The target is a putative bifunctional signaling protein/50S ribosomal protein L9 from Eubacteriales, possibly a single domain of it. The site is a largely helical surface with an adjoining strand and loops, where charged side chains border a hydrophobic patch.

Target sequence: MTAAQAADELLSLKGVKASFVVFPSGENVQMSARSLGEVNVQVILEALGGGGNSTTAGGRVENTDVETVKSRLLEAIDAYFEK

The binder is an antibody Fv, with its heavy chain (HC) and light chain (LC) each numbered sequentially.

Starting design: VH: EVKLHQSGAELVNPGASVKISCKAPGYFGTLRPIEWVKQRPGHGLEWIGEIFARVNLINYNEKFKDKATFTADTSSNTAYMQLSSLTSDDSAVYYCAKNGLRYWGQGTTVTVSS VL: DIELTQSPSSMYASLGERVTITCKASQDISKYLNWFQQKPGKSPKTLIYHATNLMDGVPSRFSGSGSGQDYSLIISSLEFEDMGIYYCLQRFKLPYTFGGGTKLELK

Structure prediction before any mutation:
């Protein structure tokens, strides 16, 4: 849940208009993303094995840590805006 | 075709520090990191860590957290790695790389005198 | 840390021969594996990323395969310019780690 979110939050990038939360869950890492519709967070999270819809997406990456998922998430966001 | 350009070879005394530069034109506007790799003869390749300059996120390999310090200057499109308290084990070729280690700099040889 | 074990550590091969180099990970790395070639005195050159994707400008005689823990680099017909050392790298989990290398020499 939510208690771990404060330790490993959220990349709210200037100009991206979306928010992302990454937090540990046992040996796994949970992700959550939201946007107002301009950024399709589903496409971004699908790169890490997640899903959802264009404004709300989530996912779980197994047997990893928050730092690894943050690294991958940043690269997925960058790839989304490159095309 | 723009390649990563690293600073030149360094010959340094034990206990000193050295700062290696890596010029990455146009790259620091992205959300992708510059990564640093060490290569010693007979010891293969070791990942030192990465810096995401746009968001100021740094991940060090635990083995190097007290050895290496990453910085970046977005105005000059340059990433830096400082190596401190040099010993002979730090003599190596150091590479910077981008795009998930898909593109590599030419390498910077650091030689720590005995 | 995830360990990558390359096999063989060195080998001799003839021009035109099919060469296979393997990389075994200590756990499932979900195709987060790159292959590199390094010639003496040069920086590494990436051949393949994400297990199977050939980098632009790399000859089509190179290919990659594998999933889970087991990955291979294949050179379908060896050429003189292919001599050097080949490394694998996992990018599944920090810290990223390299295999020990495979030295490929002309017979």
């Amino acid at each position: 849940m939510t208690a771990a979110q404060a330790a490993d939050e959220l990349l709210s990038l200037k100009g991206v208009k979306a928010s992302f939360v990454v937090f540990p869950s046992g040996e796994n890492v949970q992700m959550s993303a939201r946007s107002l519709g301009e950024v399709n967070v589903q496409v971004i999270l699908e790169a890490l094995g997640g899903g959802g819809n264009s404004t709300t997406a989530g996912g779980r990456v197994e047997n990893t840590d928050v730092e690894t998922v943050k690294s991958r998430l940043l690269e997925a966001i960058d790839a989304y805006f490159e095309k | 075709e723009v390649k990563l350009h690293q600073s030149g070879a360094e010959l340094v005394n034990p206990g000193a520090s050295v700062k290696i530069s890596c010029k990455a034109p146009g790259y620091f506007g992205t959300l992708r990191p510059i990564e640093w790799v060490k290569q010693r003869p007979g010891h293969g390749l070791e990942w030192i860590g990465e810096i995401f300059a746009r968001v100021n996120l740094i991940n060090y390999n635990e083995k190097f957290k007290d050895k290496a310090t990453f910085t970046a200057d977005t105005s000059s499109n340059t990433a830096y790695m400082q190596l401190s308290s040099l010993t002979s084990d730090d003599s190596a070729v150091y590479y910077c790389a981008k795009n998930g280690l898909r593109y590599w700099g030419q390498g910077t040889t650091v030689t720590v005198s005995s | 840390d995830i360990e990558l074990t390359q096999s063989p550590s060195s080998m001799y091969a003839s021009l035109g021969e099919r060469v296979t180099i393997t990389c075994k990970a200590s756990q499932d790395i979900s195709k987060y594996l790159n292959w590199f070639q390094q010639k003496p005195g040069k920086s590494p050159k990436t051949l393949i990323y994400h297990a199977t994707n050939l980098m632009d400008g790399v000859p089509s005689r190179f290919s990659g395969s594998g999933s889970g823990q087991d990955y291979s680099l294949i050179i379908s017909s060896l050429e003189f310019e292919d001599m050097g050392i080949y490394y694998c790298l996992q990018r599944f989990k920090l810290p990223y780690t390299f295999g020990g290398g495979t030295k490929l020499e002309l017979k």

At the outset, HC CDR1 and CDR2 lie along the target helix from S71 to E82, while LC CDR3 reaches from target T64 to E75. All structures and effects described here are computed predictions, untested by experiment. Each mutant is made from the best design so far, the incumbent, and compared with it.

## Mutant 1: LC Y32F

LC Y32, in CDR1, rests against target R72, and the mutation removes its hydroxyl. The mutant's predicted engagement with the target fades, so tyrosine stays. No reliable pose emerges, but the hydroxyl may help the ring suit its polar surroundings.

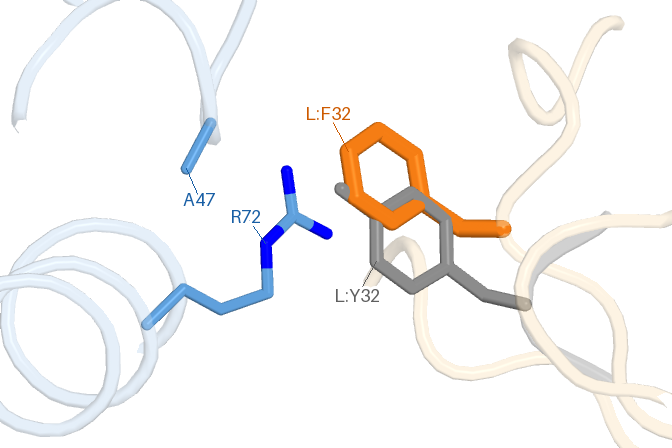
LC Y32F is shown near target A47 and R72, with the old side chain gray, the new one orange and target residues blue. Here and below, any dashes link polar atoms that lie close in one sampled model; only those that persist from model to model count as bonds in the text.

## Mutant 2: HC I58T

HC I58, in CDR2, makes no lasting contact with the target. Replacing it with the smaller, polar threonine is predicted to be a wash, and the incumbent stands. Threonine finds no steady partner either, which probably explains the indifference.

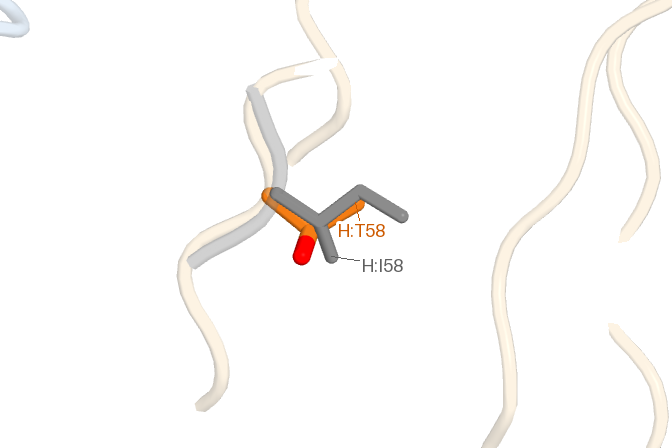
HC I58T is shown with no target residue close enough to draw.

## Mutant 3: LC F92Y and Y96S

In CDR3, LC F92 forms a backbone hydrogen bond to target R72, and LC Y96 grazes target S71. Carrying F92Y and Y96S, the binder is predicted to bind far better than the incumbent, and both mutations are kept.

LC Y92 now hydrogen-bonds to the backbone of target E62, while LC S96 has no steady contact. LC R91 gains a backbone hydrogen bond to target R72, though their positive charges draw close, and LC Y32 loses its packing on that residue. The added hydroxyl plausibly anchors the loop to the target's strand, and the small serine may let the loop settle, but their contributions cannot be separated.

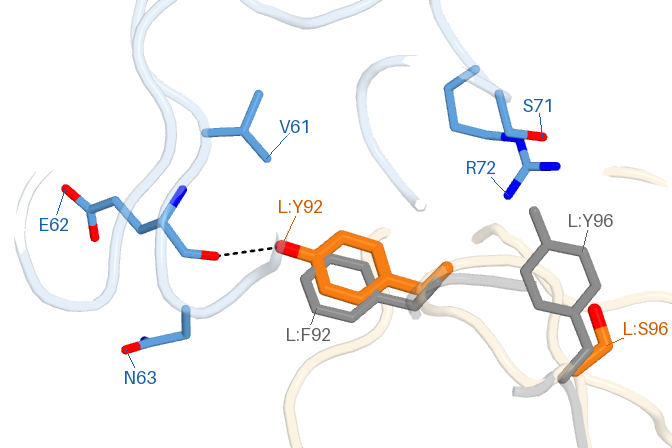
LC F92Y and Y96S are shown with target V61, E62, N63, S71 and R72.

## Mutant 4: LC Y32W and R91H

LC Y32 now only brushes target A47 and R72, whereas LC R91 forms a salt bridge with target E75 besides its backbone bond. With tryptophan and histidine in their respective places, the modelled interaction suffers greatly, and the pair is dropped. There is no dependable pose. A short, mostly neutral histidine is unlikely to preserve the bridge, and the bulky tryptophan may add a cost.

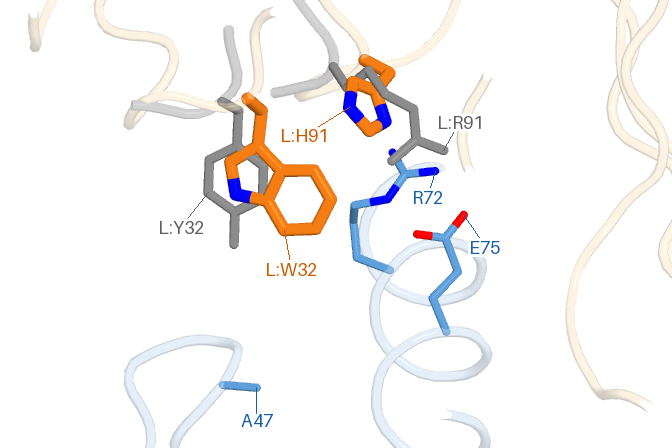
LC Y32W and R91H are shown with target A47, R72 and E75.

## Mutant 5: HC G100H and LC R91W

Both of these CDR3 positions face target E75, which HC G100 skims and LC R91 pairs with. Under the two mutations, the interface is expected to become much weaker, so neither is kept.

HC H100 hydrogen-bonds to target E75, and HC E35 no longer sits close to that like charge. LC W91 retains the backbone bond to target R72, but the salt bridge is gone. Its loss may outweigh the gains, although replacing the glycine could also be costly.

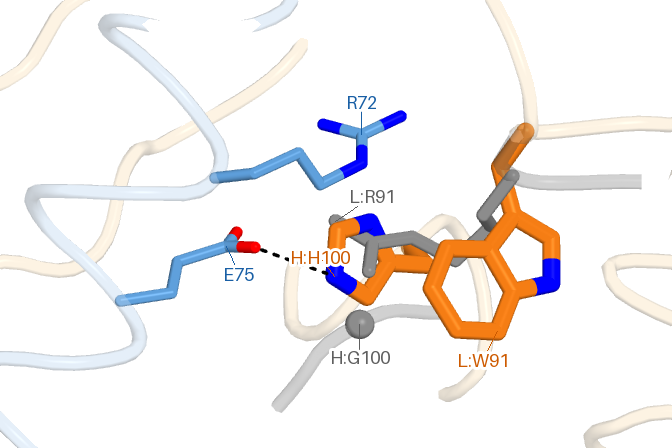
HC G100H and LC R91W are shown with target R72 and E75.

## Mutant 6: HC R32I

HC R32, in CDR1, lies against target D78 and forms salt bridges with both D78 and E82. The isoleucine mutant is flagged as probably far looser than the incumbent in the model, and is discarded. Isoleucine still touches target D78 but forms neither bridge, suggesting that charge is what matters at this acidic end of the helix.

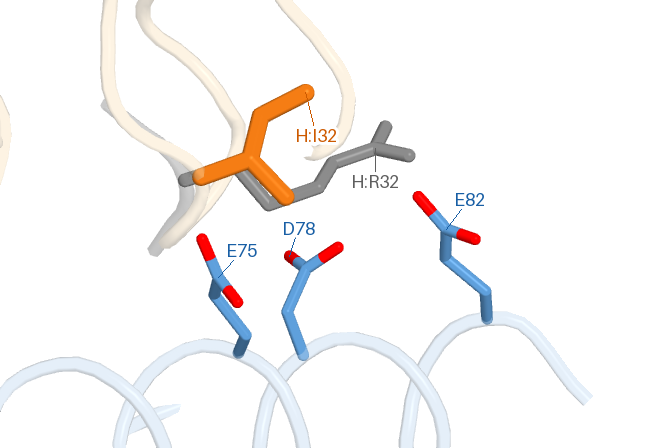
HC R32I is shown with target E75, D78 and E82.

## Mutant 7: HC G100I

This mutation puts a branched side chain on HC G100, at the fringe of target E75. Predicted engagement fades sharply, and glycine remains. The mutant cannot be placed with confidence. The loop may need glycine's small size or backbone freedom, which would also fit the histidine-bearing mutant 5.

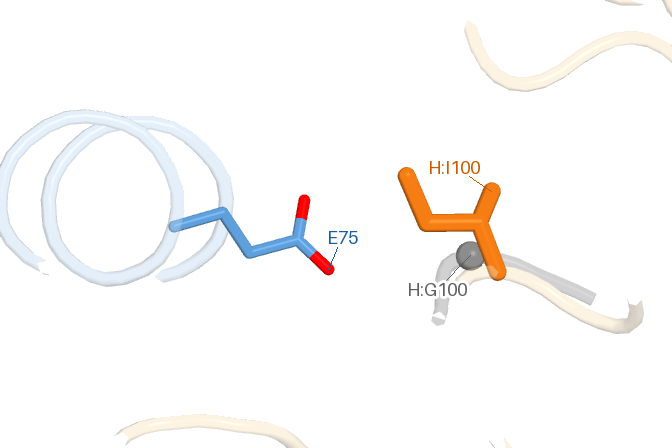
HC G100I is laid onto the earlier design's pose beside target E75.

## Mutant 8: HC P33A

HC P33, in CDR1, leans on target E75. The change to alanine is computed to be a wash, so proline is retained. Alanine has no steady target contact, which implies that the proline's packing contributes little.

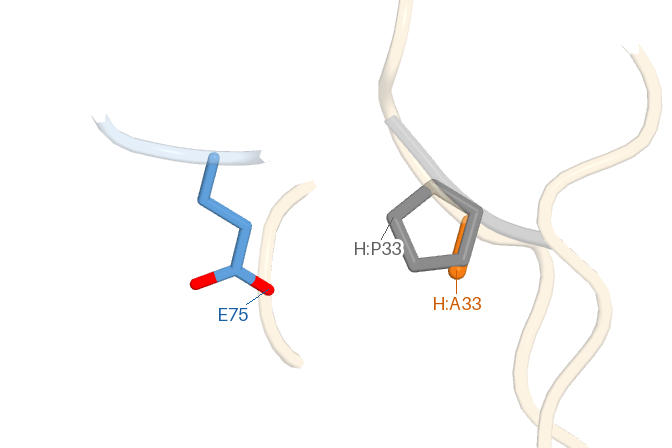
HC P33A is shown with target E75.

## Mutant 9: LC L94K

LC L94, in CDR3, sits against target E67 and T68 and forms a backbone hydrogen bond to T68. Carrying lysine here, the binder is predicted to bind far worse than the incumbent, which stays. No trustworthy pose explains why. Lysine might seem a natural partner for target E67, but a long, charged side chain may be hard to accommodate so close to the helix.

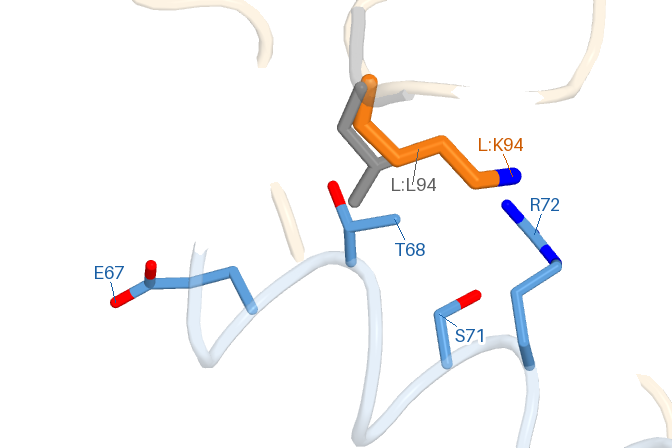
LC L94K is laid onto the earlier design's pose near target E67, T68, S71 and R72.

## Mutant 10: HC L57F and LC L94P

HC L57, in CDR2, contacts target K70, while LC L94 holds target E67 and T68. With phenylalanine and proline substituted, the predicted interaction suffers badly, and both are set aside. The pose is uncertain. Proline restricts the backbone and lacks an amide hydrogen, so it could disrupt the bond to target T68, but the phenylalanine's share is unknown.

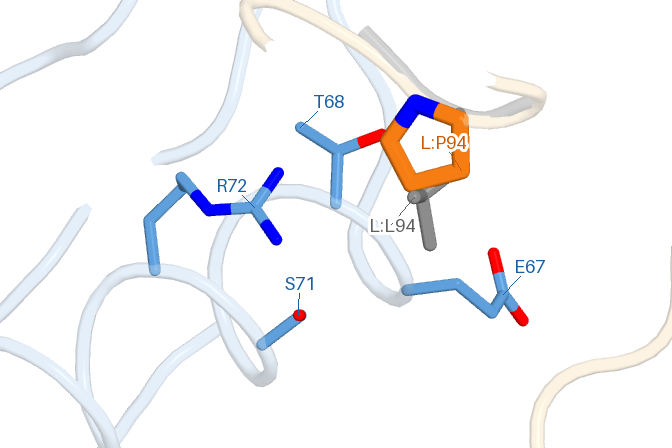
LC L94P is laid onto the earlier design's pose near target E67, T68, S71 and R72.

## Mutant 11: HC L31R and F52N

HC L31, in CDR1, nestles against target L13, I77 and D78, with a backbone hydrogen bond to D78. HC F52, in CDR2, covers target S71 and L74. Under L31R and F52N, the interface is expected to become much weaker, and the incumbent holds.

HC R31 keeps the backbone bond but shifts its packing to target L74, which HC N52 hardly reaches. HC V55 loses target L13, and LC L94 loses target E67. New contacts from LC Q27, Y32 and Y92, to target N63, R72 and V61 respectively, do not compensate. The likely cost is poorer coverage of the hydrophobic patch by two polar side chains.

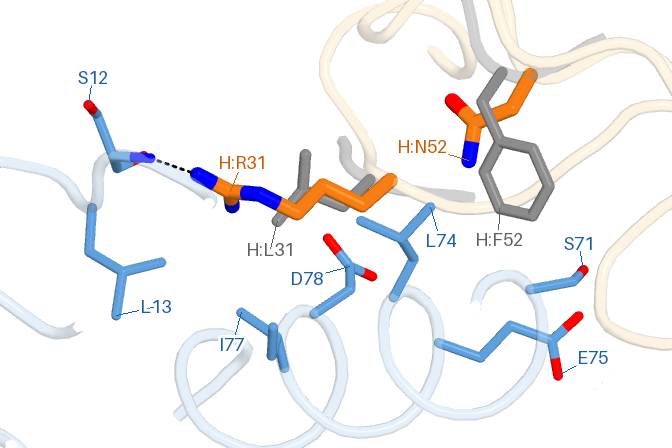
HC L31R and F52N are shown with target L13, S71, L74, I77 and D78.

## Mutant 12: LC R91T

Here LC R91, the salt-bridge partner of target E75, changes alone. The threonine mutant is flagged as probably far looser in the prediction, and is not kept. Although it yields no reliable pose, it isolates the arginine's importance. A long, positive side chain reaching target E75 seems worth any repulsion from target R72.

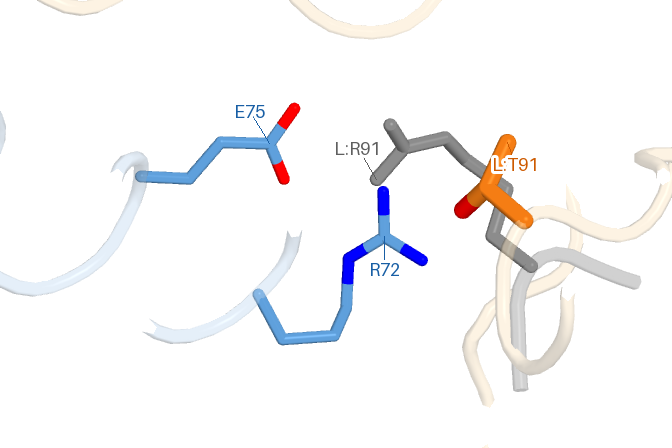
LC R91T is shown with target R72 and E75.

## Mutant 13: HC L57Y

HC L57 rests on target K70, and tyrosine offers a larger, aromatic side chain. Predicted engagement intensifies, and this mutant becomes the incumbent. HC Y57 keeps the contact with target K70 and also reaches L74, probably extending coverage of the hydrophobic patch. An aromatic ring is thus acceptable here, which casts more suspicion on the proline in mutant 10.

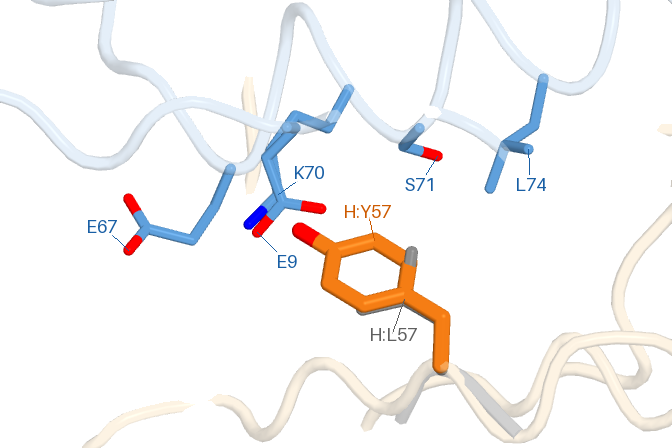
HC L57Y is shown with target E9, E67, K70, S71 and L74.

## Mutant 14: HC V55T and LC R91D

HC V55, in CDR2, touches target L74, and LC R91 still pairs with target E75. Changing them to threonine and aspartate is predicted to be a large setback, and neither carries forward. No convincing pose results. Aspartate would face target E75 with a like charge, a plausible penalty given the other replacements of this arginine. Threonine's polarity beside target L74 may also hurt.

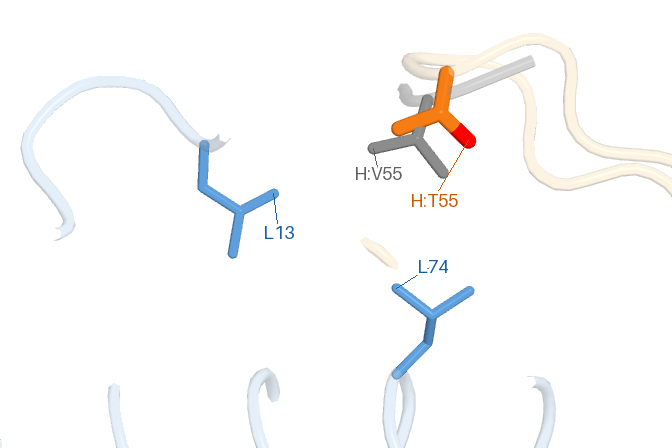
HC V55T is laid onto the earlier design's pose near target L13 and L74.

## Mutant 15: LC L94N

LC L94, against target E67 and T68, becomes a polar residue of similar size. Carrying asparagine, the binder is predicted to bind better than the incumbent, and replaces it.

LC N94 keeps the packing and backbone bond at target T68 but releases E67. The gains appear across the interface: HC E50 forms a salt bridge with target R72, HC Y57 hydrogen-bonds to the backbone of target E67, and HC N59 hydrogen-bonds to target S71. HC F52 loses a contact with target E75. Unlike lysine or proline, asparagine may preserve the loop's footing while letting HC CDR2 settle against the helix.

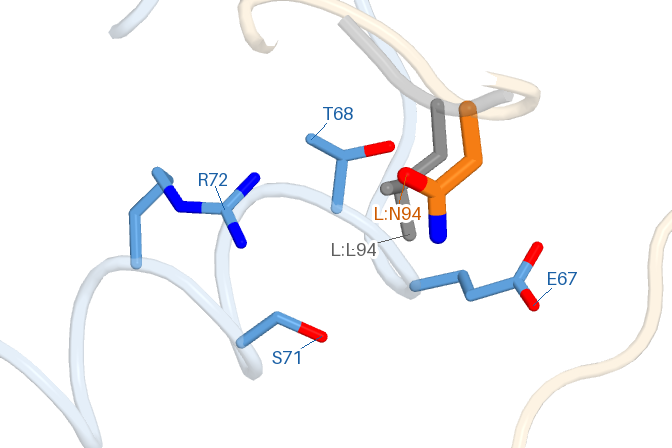
LC L94N is shown with target E67, T68, S71 and R72.

## The resulting design

The best design combines HC L57Y with LC F92Y, L94N and Y96S. It is predicted to bind far better than the starting design, with a confidently modelled interface.

Final design: VH: EVKLHQSGAELVNPGASVKISCKAPGYFGTLRPIEWVKQRPGHGLEWIGEIFARVNYINYNEKFKDKATFTADTSSNTAYMQLSSLTSDDSAVYYCAKNGLRYWGQGTTVTVSS VL: DIELTQSPSSMYASLGERVTITCKASQDISKYLNWFQQKPGKSPKTLIYHATNLMDGVPSRFSGSGSGQDYSLIISSLEFEDMGIYYCLQRYKNPSTFGGGTKLELK

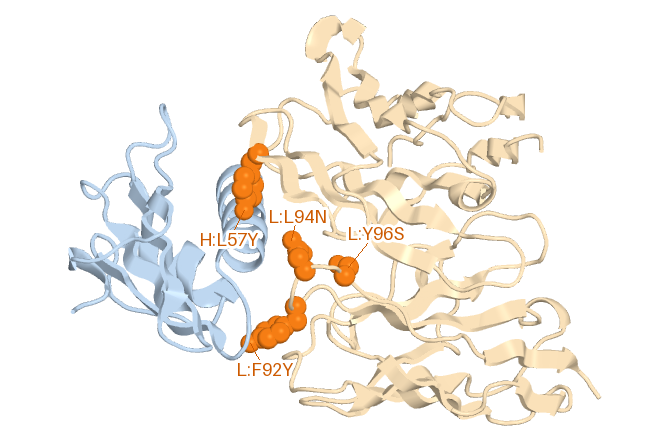
The final complex is shown with the target pale blue, the binder pale orange and the side chains that differ from the start as orange spheres.

## What the target wants

The predictions favor arginines facing the helix's acidic residues: LC R91 for target E75, and HC R32 for target D78 and E82. They also favor nonpolar or aromatic cover over target L13, L74 and I77, supplied by HC L31, F52, V55 and Y57. In LC CDR3, they prefer Y92 reaching the backbone of target E62, assessed only together with LC S96, and a compact, neutral N94 that keeps the backbone bond to target T68.

The models argue against removing either arginine, making HC 31 and 52 polar together, adding bulk at HC G100, or changing LC Y32 to phenylalanine. Lysine, and probably proline, is disfavored at LC 94. HC 33 and 58 appear tolerant, at least of alanine and threonine respectively.